Designing a nanobody against small ribosomal subunit protein mS41

The starting design is a nanobody (VHH) of 114 residues, and it has no reliably predicted position on its target, small ribosomal subunit protein mS41 from Mortierellaceae. The structures and binding effects described here all come from computer prediction, and none is measured.

Target sequence, possibly one domain of the protein: MNTTTVRCLARIPTGARSLHGGVSMKPVPAPRGSIQDPATFLTKIGRNSVQLADKFKSWDHLFTATTAEMKTEMALSIKQRRWILNWREKYRQGVDLYDIPLKPPKKKTK

Starting nanobody: QVQLQESGGGLVQAGGSLRLSCAASGSISNIDAMGWYRQAPGKQREFVAISADGQDVPAGSVKGRFTISRDNAKNTVYLQMNSLEPEDTAVYYCNVHDSYGNYWGQGTQVTVSA

Here is the predicted structure of the unmutated complex.
């Protein structure tokens, strides 16, 4: 039967069942590279999101704050919430905000 | 090789003021952000203030009492701390982001006596 002792009896709730709506316990990614805290994250995503740095208590909170919490308790606008939700999901998917050098513009003003 | 030199900490009575300074030197390229964090005994390090993207943003817990400012010509960030309370007692760390990295100072002790 189970020859390898995969300890399936020890349930890890967030990792095992987080993909369905209604229970929004998506993984909190480890901080990567130069982005180690919410203030830096919000700086790098732009749109003056750094002004919201005081609303997020921790790296974990940045990735676990619900849409409802952002709307009501943090008083973030619809645009602010959508921007943060979009970028935190991109970060979970492996998009890095920092380590790609910009190439010089090829096109100059005429 | 980035060096951060913090100064301005010390002992102060409740209600008093202190001004912290942090000067960044060495091989620095295009500073993105400068800021302050603190860690009280037995607690996790917490955000205090950041100066980035042309904005100065204090943490909600210190808003109205602490003001961050920055002198880009000197690569120096300041934290003006007014109306200090005993709960502000902590080691204050400077944090700097440039194009290549994230750098931390060694910390400066701030102690607020009742």
């Amino acid at each position: 039967m189970n020859t390898t002792t995969v300890r399936c009896l020890a349930r890890i709730p967030t990792g095992a069942r987080s993909l369905h709506g209604g229970v929004s316990m998506k993984p909190v990614p480890a901080p990567r590279g130069s982005i180690q805290d919410p203030a830096t994250f919000l700086t790098k995503i732009g749109r003056n999101s750094v002004q919201l740095a005081d609303k997020f208590k921790s790296w974990d909170h940045l990735f676990t704050a619900t849409t409802a919490e952002m709307k009501t308790e943090m008083a973030l606008s619809i645009k602010q919430r959508r921007w943060i939700l979009n970028w935190r999901e991109k970060y979970r998917q492996g998009v890095d905000l920092y380590d790609i050098p910009l190439k010089p513009p090829k096109k100059k003003t005429k | 090789q980035v060096q951060l030199q913090e100064s301005g900490g010390g002992l102060v009575q409740a209600g008093g003021s202190l001004r912290l300074s942090c000067a960044a030197s060495g091989s620095i390229s295009n500073i993105d952000a400068m800021g302050w964090y603190r860690q009280a005994p037995g607690k996790q390090r917490e955000f205090v203030a950041i100066s980035a993207d042309g904005q100065d943003v204090p943490a909600g817990s210190v808003k109205g009492r602490f003001t961050i400012s920055r002198d880009n010509a000197k690569n120096t960030v300041y934290l003006q701390m007014n109306s200090l309370e005993p709960e502000d007692t902590a080691v204050y760390y400077c944090n700097v982001h440039d194009s290549y990295g994230n750098y931390w100072g060694q910390g400066t002790q701030v102690t607020v006596s009742a």

Residues are numbered sequentially along each chain, not by an antibody scheme, and belong to the binder unless labelled as the target's. Each candidate is built on and compared with the best design so far, called the reference.

Candidate 1. D32V replaces an acidic CDR1 residue that has no dependable contacts in the unplaced starting design. The edit is predicted to be binding-neutral and is not kept. V32 rests against target L102, a natural hydrophobic pairing, but apparently too little to matter.

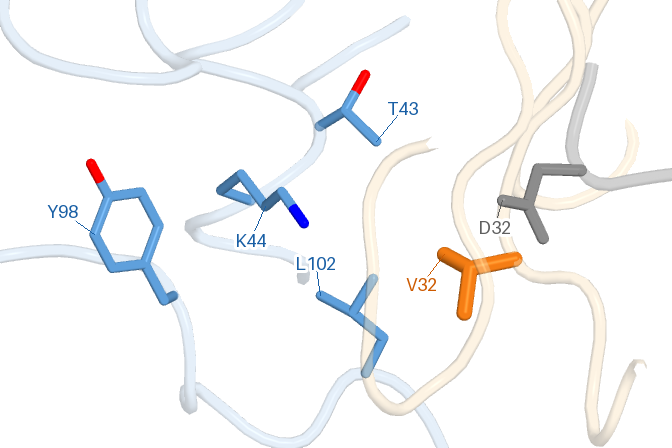
D32V near target T43, K44, Y98 and L102, with the old side chain gray, the new one orange and target residues blue. The close-ups each come from a single predicted structure, whose polar contacts are dashed; the text counts only contacts that most of the models share.

Candidate 2. D53T/D98Y removes negative charges from CDR2 and CDR3, where neither aspartate has a known partner. With this pair included, the binder is expected to track the reference closely. It still finds no settled position, and the starting design remains the reference.

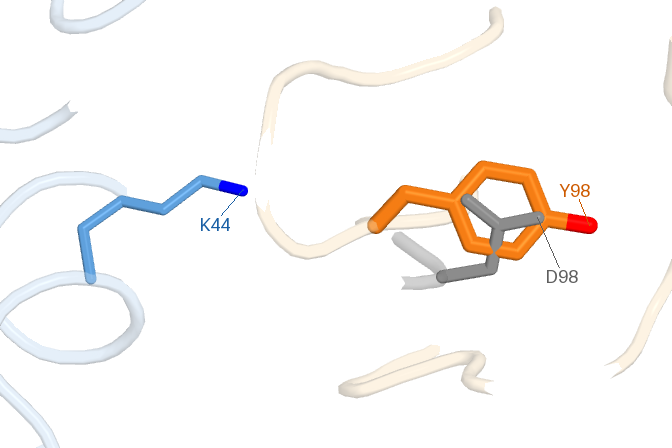
D98Y near target K44, with the old binder laid onto the new pose.

Candidate 3. Y100S trades a CDR3 aromatic ring, also without established contacts, for a small polar side chain. Predicted binding is essentially unaffected, and the edit is dropped. The placement stays uncertain, so we learn little about this position.

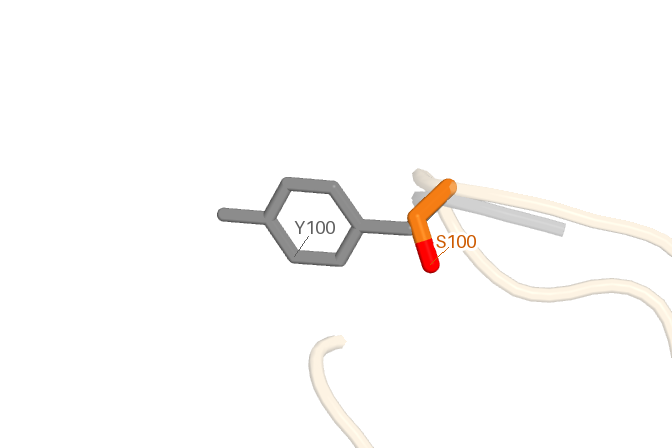
Y100S, with the old binder laid onto the new pose and no target residue close enough to draw.

Candidate 4. P58H replaces a CDR2 proline with no assignable partner. Versus the reference, it is predicted to bind worse, so P58 stays. Proline may help shape the loop, but neither design docks reliably, and contacts cannot explain the difference.

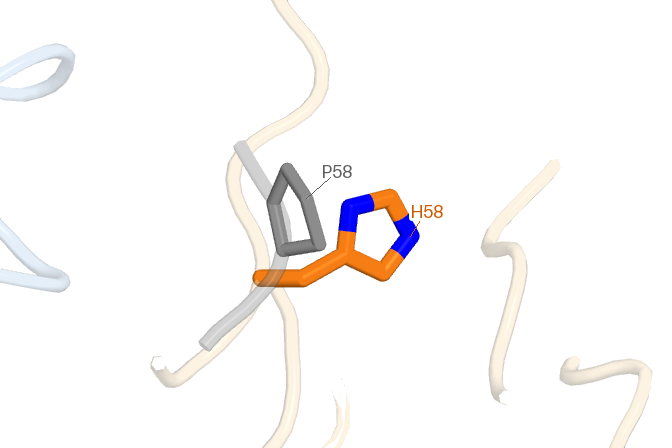
P58H, with no target residue close enough to draw.

Candidate 5. A33G/H97F removes a methyl group in CDR1 and swaps a polar ring for a nonpolar one in CDR3; neither old residue has defined contacts. The pair is a large predicted gain for binding and becomes the reference. The binder now has a definite position, with F97 against the target's helical T40 and T43, whose methyl groups plausibly suit a phenyl ring. G33 makes no lasting contact but might give that ring room, so the credit cannot be divided.

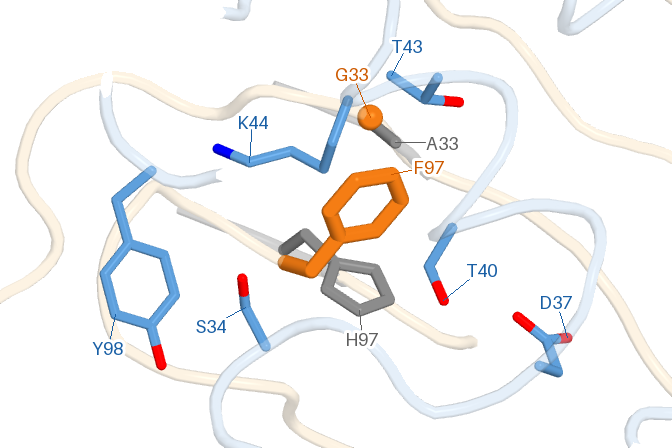
A33G/H97F near target S34, D37, T40, T43, K44 and Y98.

Candidate 6. D53E/Y100F lengthens an acid that hydrogen-bonds to the backbone of target N48 and removes the hydroxyl from a tyrosine grazing target G33 and S34. With both edits, the binder should track the reference closely in modelled binding, and neither is kept. E53 lies against target T43 and G46, and F100 against target Y98. The new packing may simply offset the lost hydrogen bond.

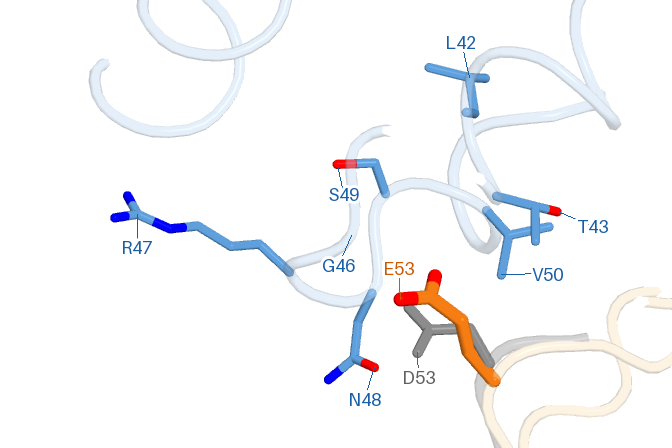
D53E near target T43, G46, N48 and V50.

Candidate 7. S99G removes a CDR3 side chain that only brushes target S34, K44 and Y98. Predicted binding suffers, and the edit is dropped. G99 brushes the same residues, so the contacts offer no explanation, though glycine may make the loop too flexible.

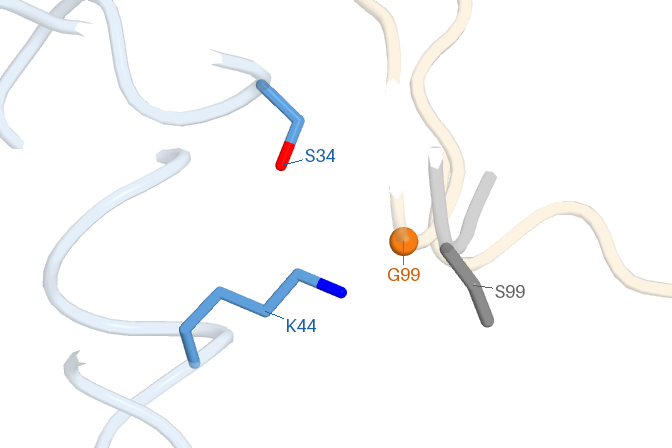
S99G near target S34 and K44, with the old binder laid onto the new pose.

Candidate 8. F97A/D98T removes the ring lying on target T40 and T43 and changes its neighbour, whose backbone hydrogen-bonds to target S34. Versus the reference, the pair is predicted to bind far worse and is discarded. The binder no longer docks reliably. Alanine cannot cover the surface that phenylalanine does, a likely cause, although D98T may contribute.

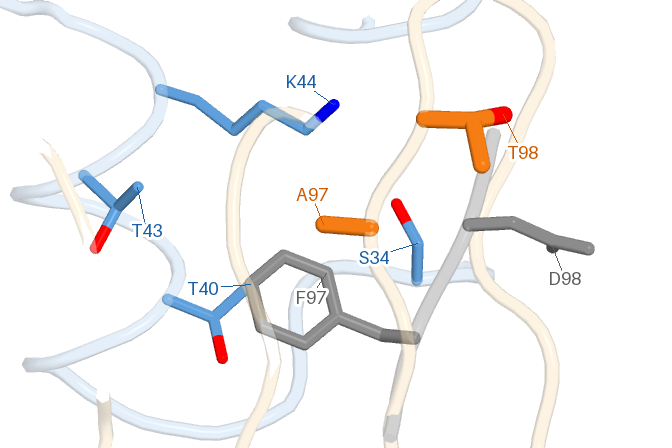
F97A/D98T near target S34, T40, T43 and K44.

Candidate 9. D98W/N102P changes CDR3 residues that both hydrogen-bond to target S34, with N102 also resting on target S34 and Q36. The pair is a large predicted loss for binding and is not kept. W98 only skims target S34 and K44. P102 and now F97 lie against target S34, but both hydrogen bonds disappear, as do the framework contacts of F47 and G60 with target D54. Proline cannot donate a hydrogen bond, and either edit may distort CDR3.

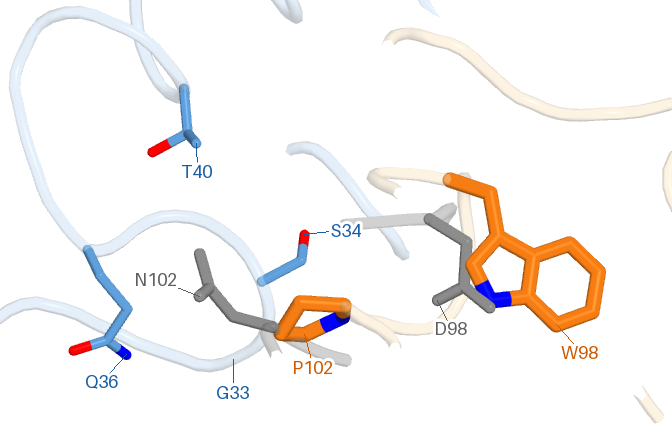
D98W/N102P near target G33, S34, Q36 and T40.

Candidate 10. A52V/N95G enlarges a CDR2 residue sitting against target T43 and removes a CDR3 side chain that just reaches target T40. With these edits, the binder is expected to underperform the reference by far, so both are dropped. No dependable placement remains. Valine may crowd the target helix, or glycine may loosen the base of CDR3.

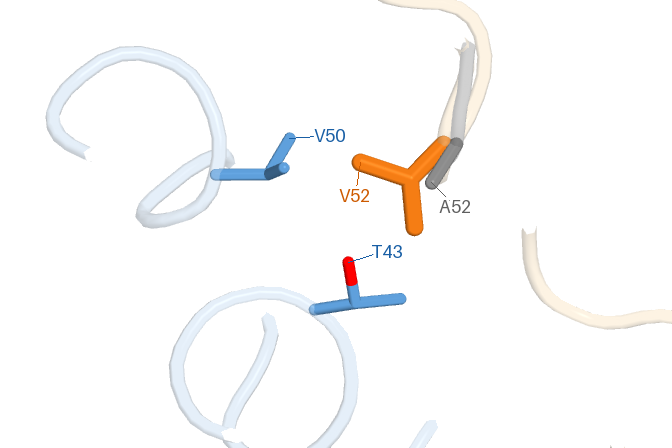
A52V near target T43 and V50, with the variant laid onto the earlier design's pose.

Candidate 11. Q55L puts a hydrophobic side chain in CDR2 where glutamine leans on target N48 and V50. Modelled binding is about unchanged, and the reference stands. L55 meets the same residues, suggesting that this spot accepts either a polar or a nonpolar side chain of similar size.

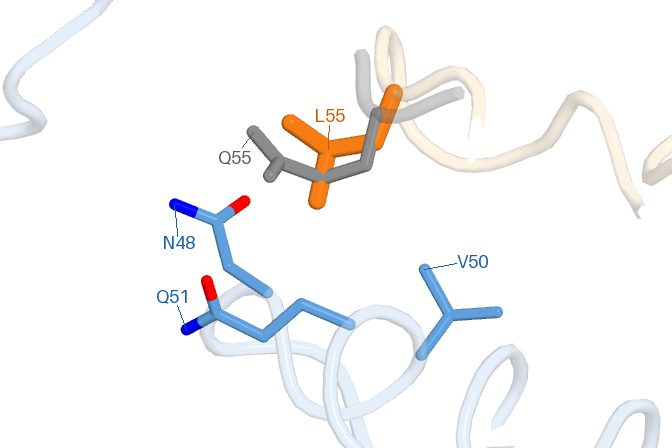
Q55L near target N48, V50 and Q51.

Candidate 12. D53N/Q55L repeats that swap beside target N48 and V50 and neutralizes the aspartate bonded to the target's N48 backbone. Versus the reference, the pair is predicted to bind better, and it takes over as the reference. N53 hydrogen-bonds to the backbone of target T43, while L55 extends its contact to target Q51. Since Q55L alone is neutral, D53N appears to make the difference, alone or together with leucine. Unlike a carboxylate, an amide can donate to a backbone carbonyl, which may explain the new partner.

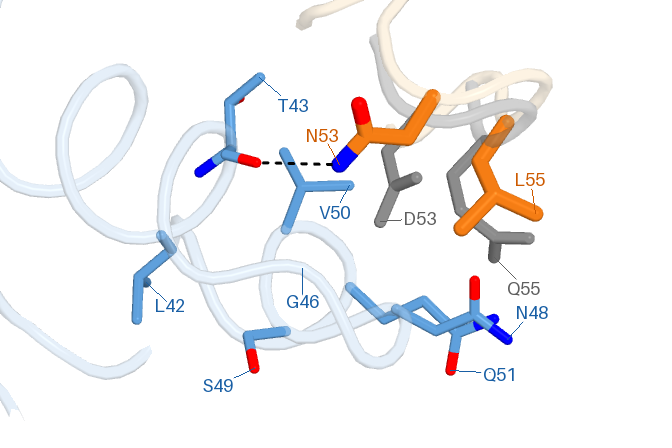
D53N/Q55L near target T43, N48, V50 and Q51.

Candidate 13. I50T puts a smaller, polar residue in CDR2 where isoleucine presses on the target's helical A39 and V50. The edit is a large predicted loss for binding, so I50 stays. The binder's placement becomes uncertain. Threonine probably underfills this hydrophobic patch and brings it a hydroxyl with no partner.

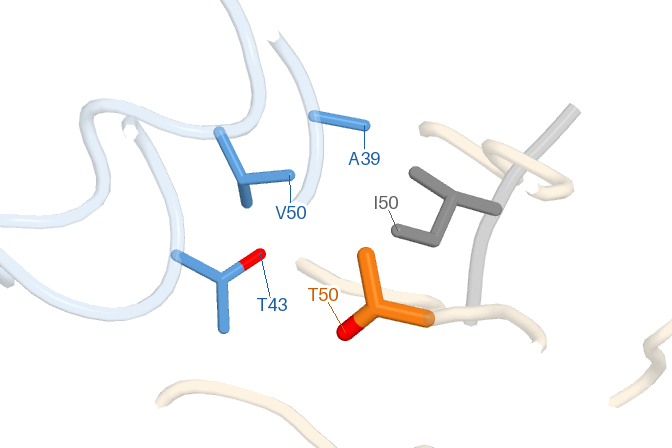
I50T near target A39, T43 and V50.

Candidate 14. N95Y/Y100F alters CDR3 residues with only glancing contacts, N95 with target T40 and Y100 with target G33 and S34. With this pair, the binder is expected to fall far below the reference, and neither edit is kept. Y95 lies on target D37 and hydrogen-bonds to target D37 and T40, F97 gains contact with target K44, and F100 has no consistent partner. However, D98 and N102 lose their hydrogen bonds to target S34. Y100F is tolerated in candidate 6, so suspicion falls on the bulky Y95 displacing CDR3.

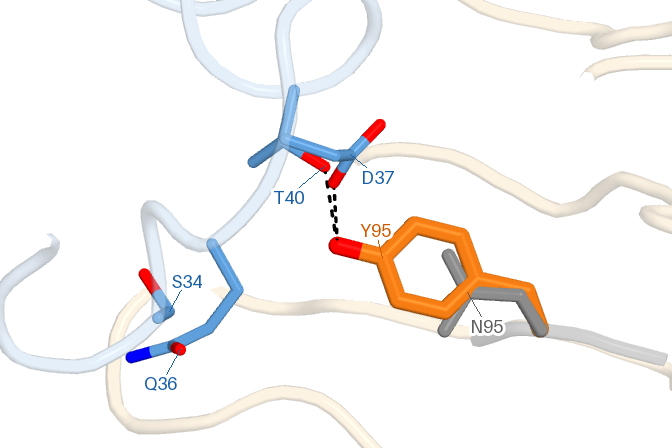
N95Y near target S34, Q36, D37 and T40.

Candidate 15. S99R puts a long, positively charged side chain in place of a serine that skims target S34 and K44. Predicted binding improves, and this becomes the reference. R99 forms a salt bridge with target D99, lies against target Y98 and hydrogen-bonds to its backbone. D32 and the backbone of D98 also gain hydrogen bonds to target Y98. Arginine's reach and charge likely recruit a target loop that serine engages poorly.

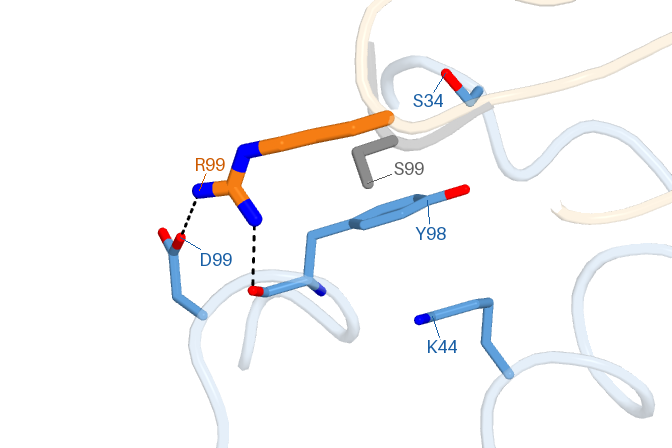
S99R near target S34, K44, Y98 and D99.

Candidate 16. N95Y/N102T changes N95, now in slight contact with target D37, and N102, which rests on target S34 and Q36 and bonds to the S34 backbone. Versus the reference, the pair is predicted to bind worse and is dropped. T102 keeps the hydrogen bond but not the packing, and Y95 only grazes target D37, A39 and T40. Y37 and I50 gain contact with target D37 and A39 respectively, while F47 leaves target D54. Either edit may shift the binder unfavorably.

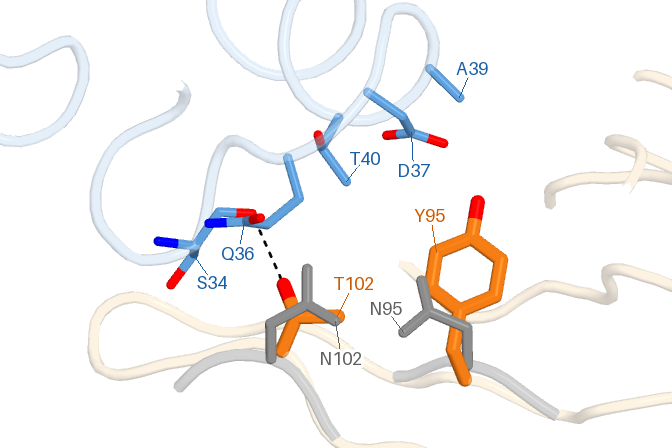
N95Y/N102T near target S34, Q36, D37, A39 and T40, with the old binder laid onto the new pose.

Candidate 17. G101R adds a large, charged side chain to CDR3 where glycine lightly meets target S34. The edit is a predicted loss for binding, so G101 stays. R101 makes the same faint contact and finds no acidic partner. The contacts do not explain the loss, but the loop may need glycine's backbone freedom here.

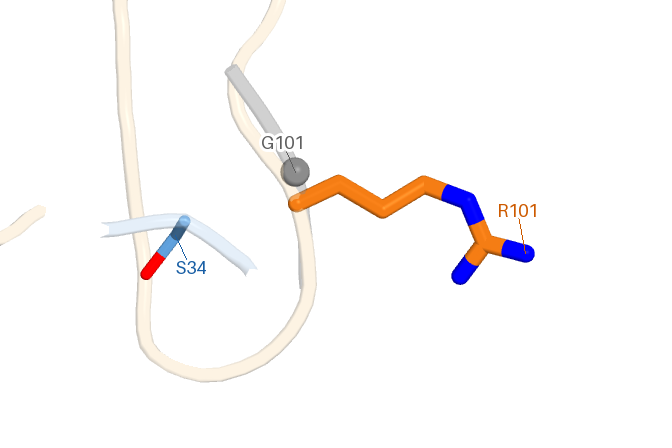
G101R near target S34.

Candidate 18. R99P replaces the arginine that engages target Y98 and D99. With proline included, the binder is expected to underperform the reference by a wide margin, so R99 stays. P99 merely brushes target S34 and Y98, and new contacts from Y37 and I50 to target D37 and A39 do not compensate. Losing the salt bridge and hydrogen bond probably matters, and proline may also strain the loop.

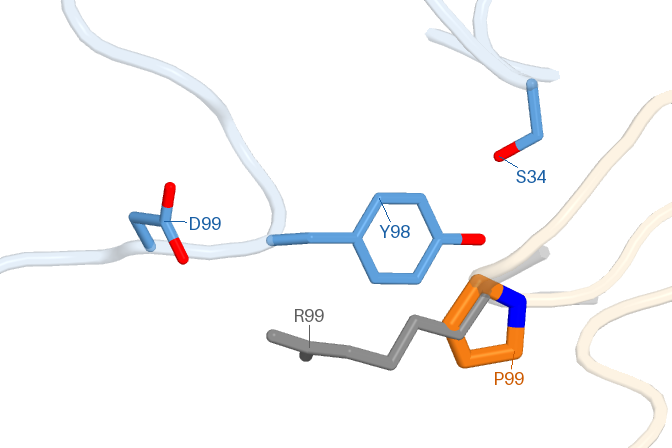
R99P near target S34, Y98 and D99.

Candidate 19. N53L/F97S replaces the amide bonded to the target's T43 backbone and the ring lying across target S34, T40, T43 and K44. Predicted binding suffers heavily, and the pair is discarded. L53 and S97 make only marginal contacts, D32 loses target Y98, and L55 loses target V50. Y37, I50 and D98 gain contacts with target D37, A39 and K44 respectively. As in candidate 8, losing the ring is a likely cause, though leucine's inability to replace the amide's hydrogen bond may also count.

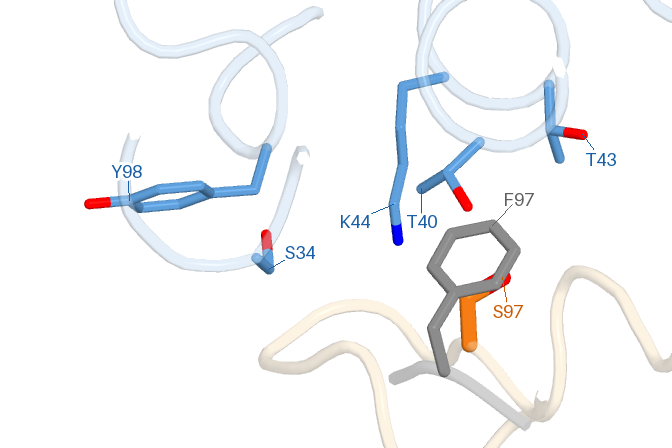
F97S near target S34, T40, T43, K44 and Y98.

The best design is candidate 15, which carries A33G/D53N/Q55L/H97F/S99R. It has a confidently modelled interface and is predicted to bind far better than the start.

Final nanobody: QVQLQESGGGLVQAGGSLRLSCAASGSISNIDGMGWYRQAPGKQREFVAISANGLDVPAGSVKGRFTISRDNAKNTVYLQMNSLEPEDTAVYYCNVFDRYGNYWGQGTQVTVSA

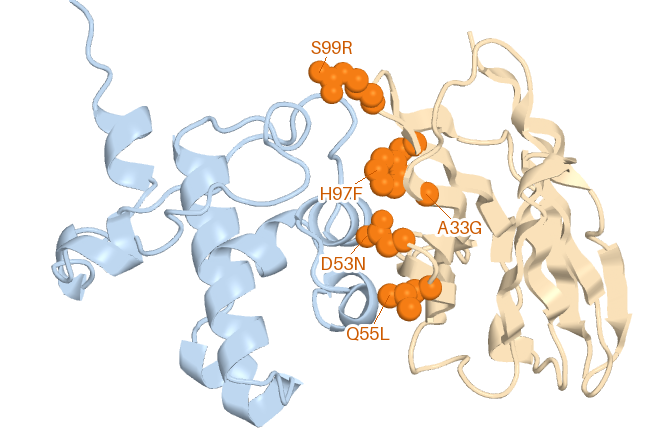
The final complex, with the target pale blue, the binder pale orange and side chains that differ from the start as orange spheres.

On the target's helical surface, the predictions favor nonpolar packing: an aromatic ring at 97 over target T40, T43 and K44, isoleucine at 50 against target V50, and a small alanine at 52 beside target T43. L55 and V57 cover target V50 and Q51, although glutamine also serves at 55. The framework adds F47 against target A39, A53 and D54, with hydrogen bonds from Y37 to target D37 and from G60 to target D54.

Around that packing, they favor well-placed polar groups. A neutral amide at 53 bonds to the target's T43 backbone, while N102 and the backbone of D98 hold target S34. Arginine at 99 engages target Y98 and D99, supported by D32, which bonds to target Y98 and forms a salt bridge with target K44.

The predictions disfavor threonine at 50, histidine at 58, glycine or proline at 99, and arginine at 101. They also caution against small residues at 97, valine at 52, and replacing N95 or N102, although that evidence comes only from paired edits. New contacts appear to be worth little when they cost the hydrogen bonds to target S34 or the packing on the helical surface.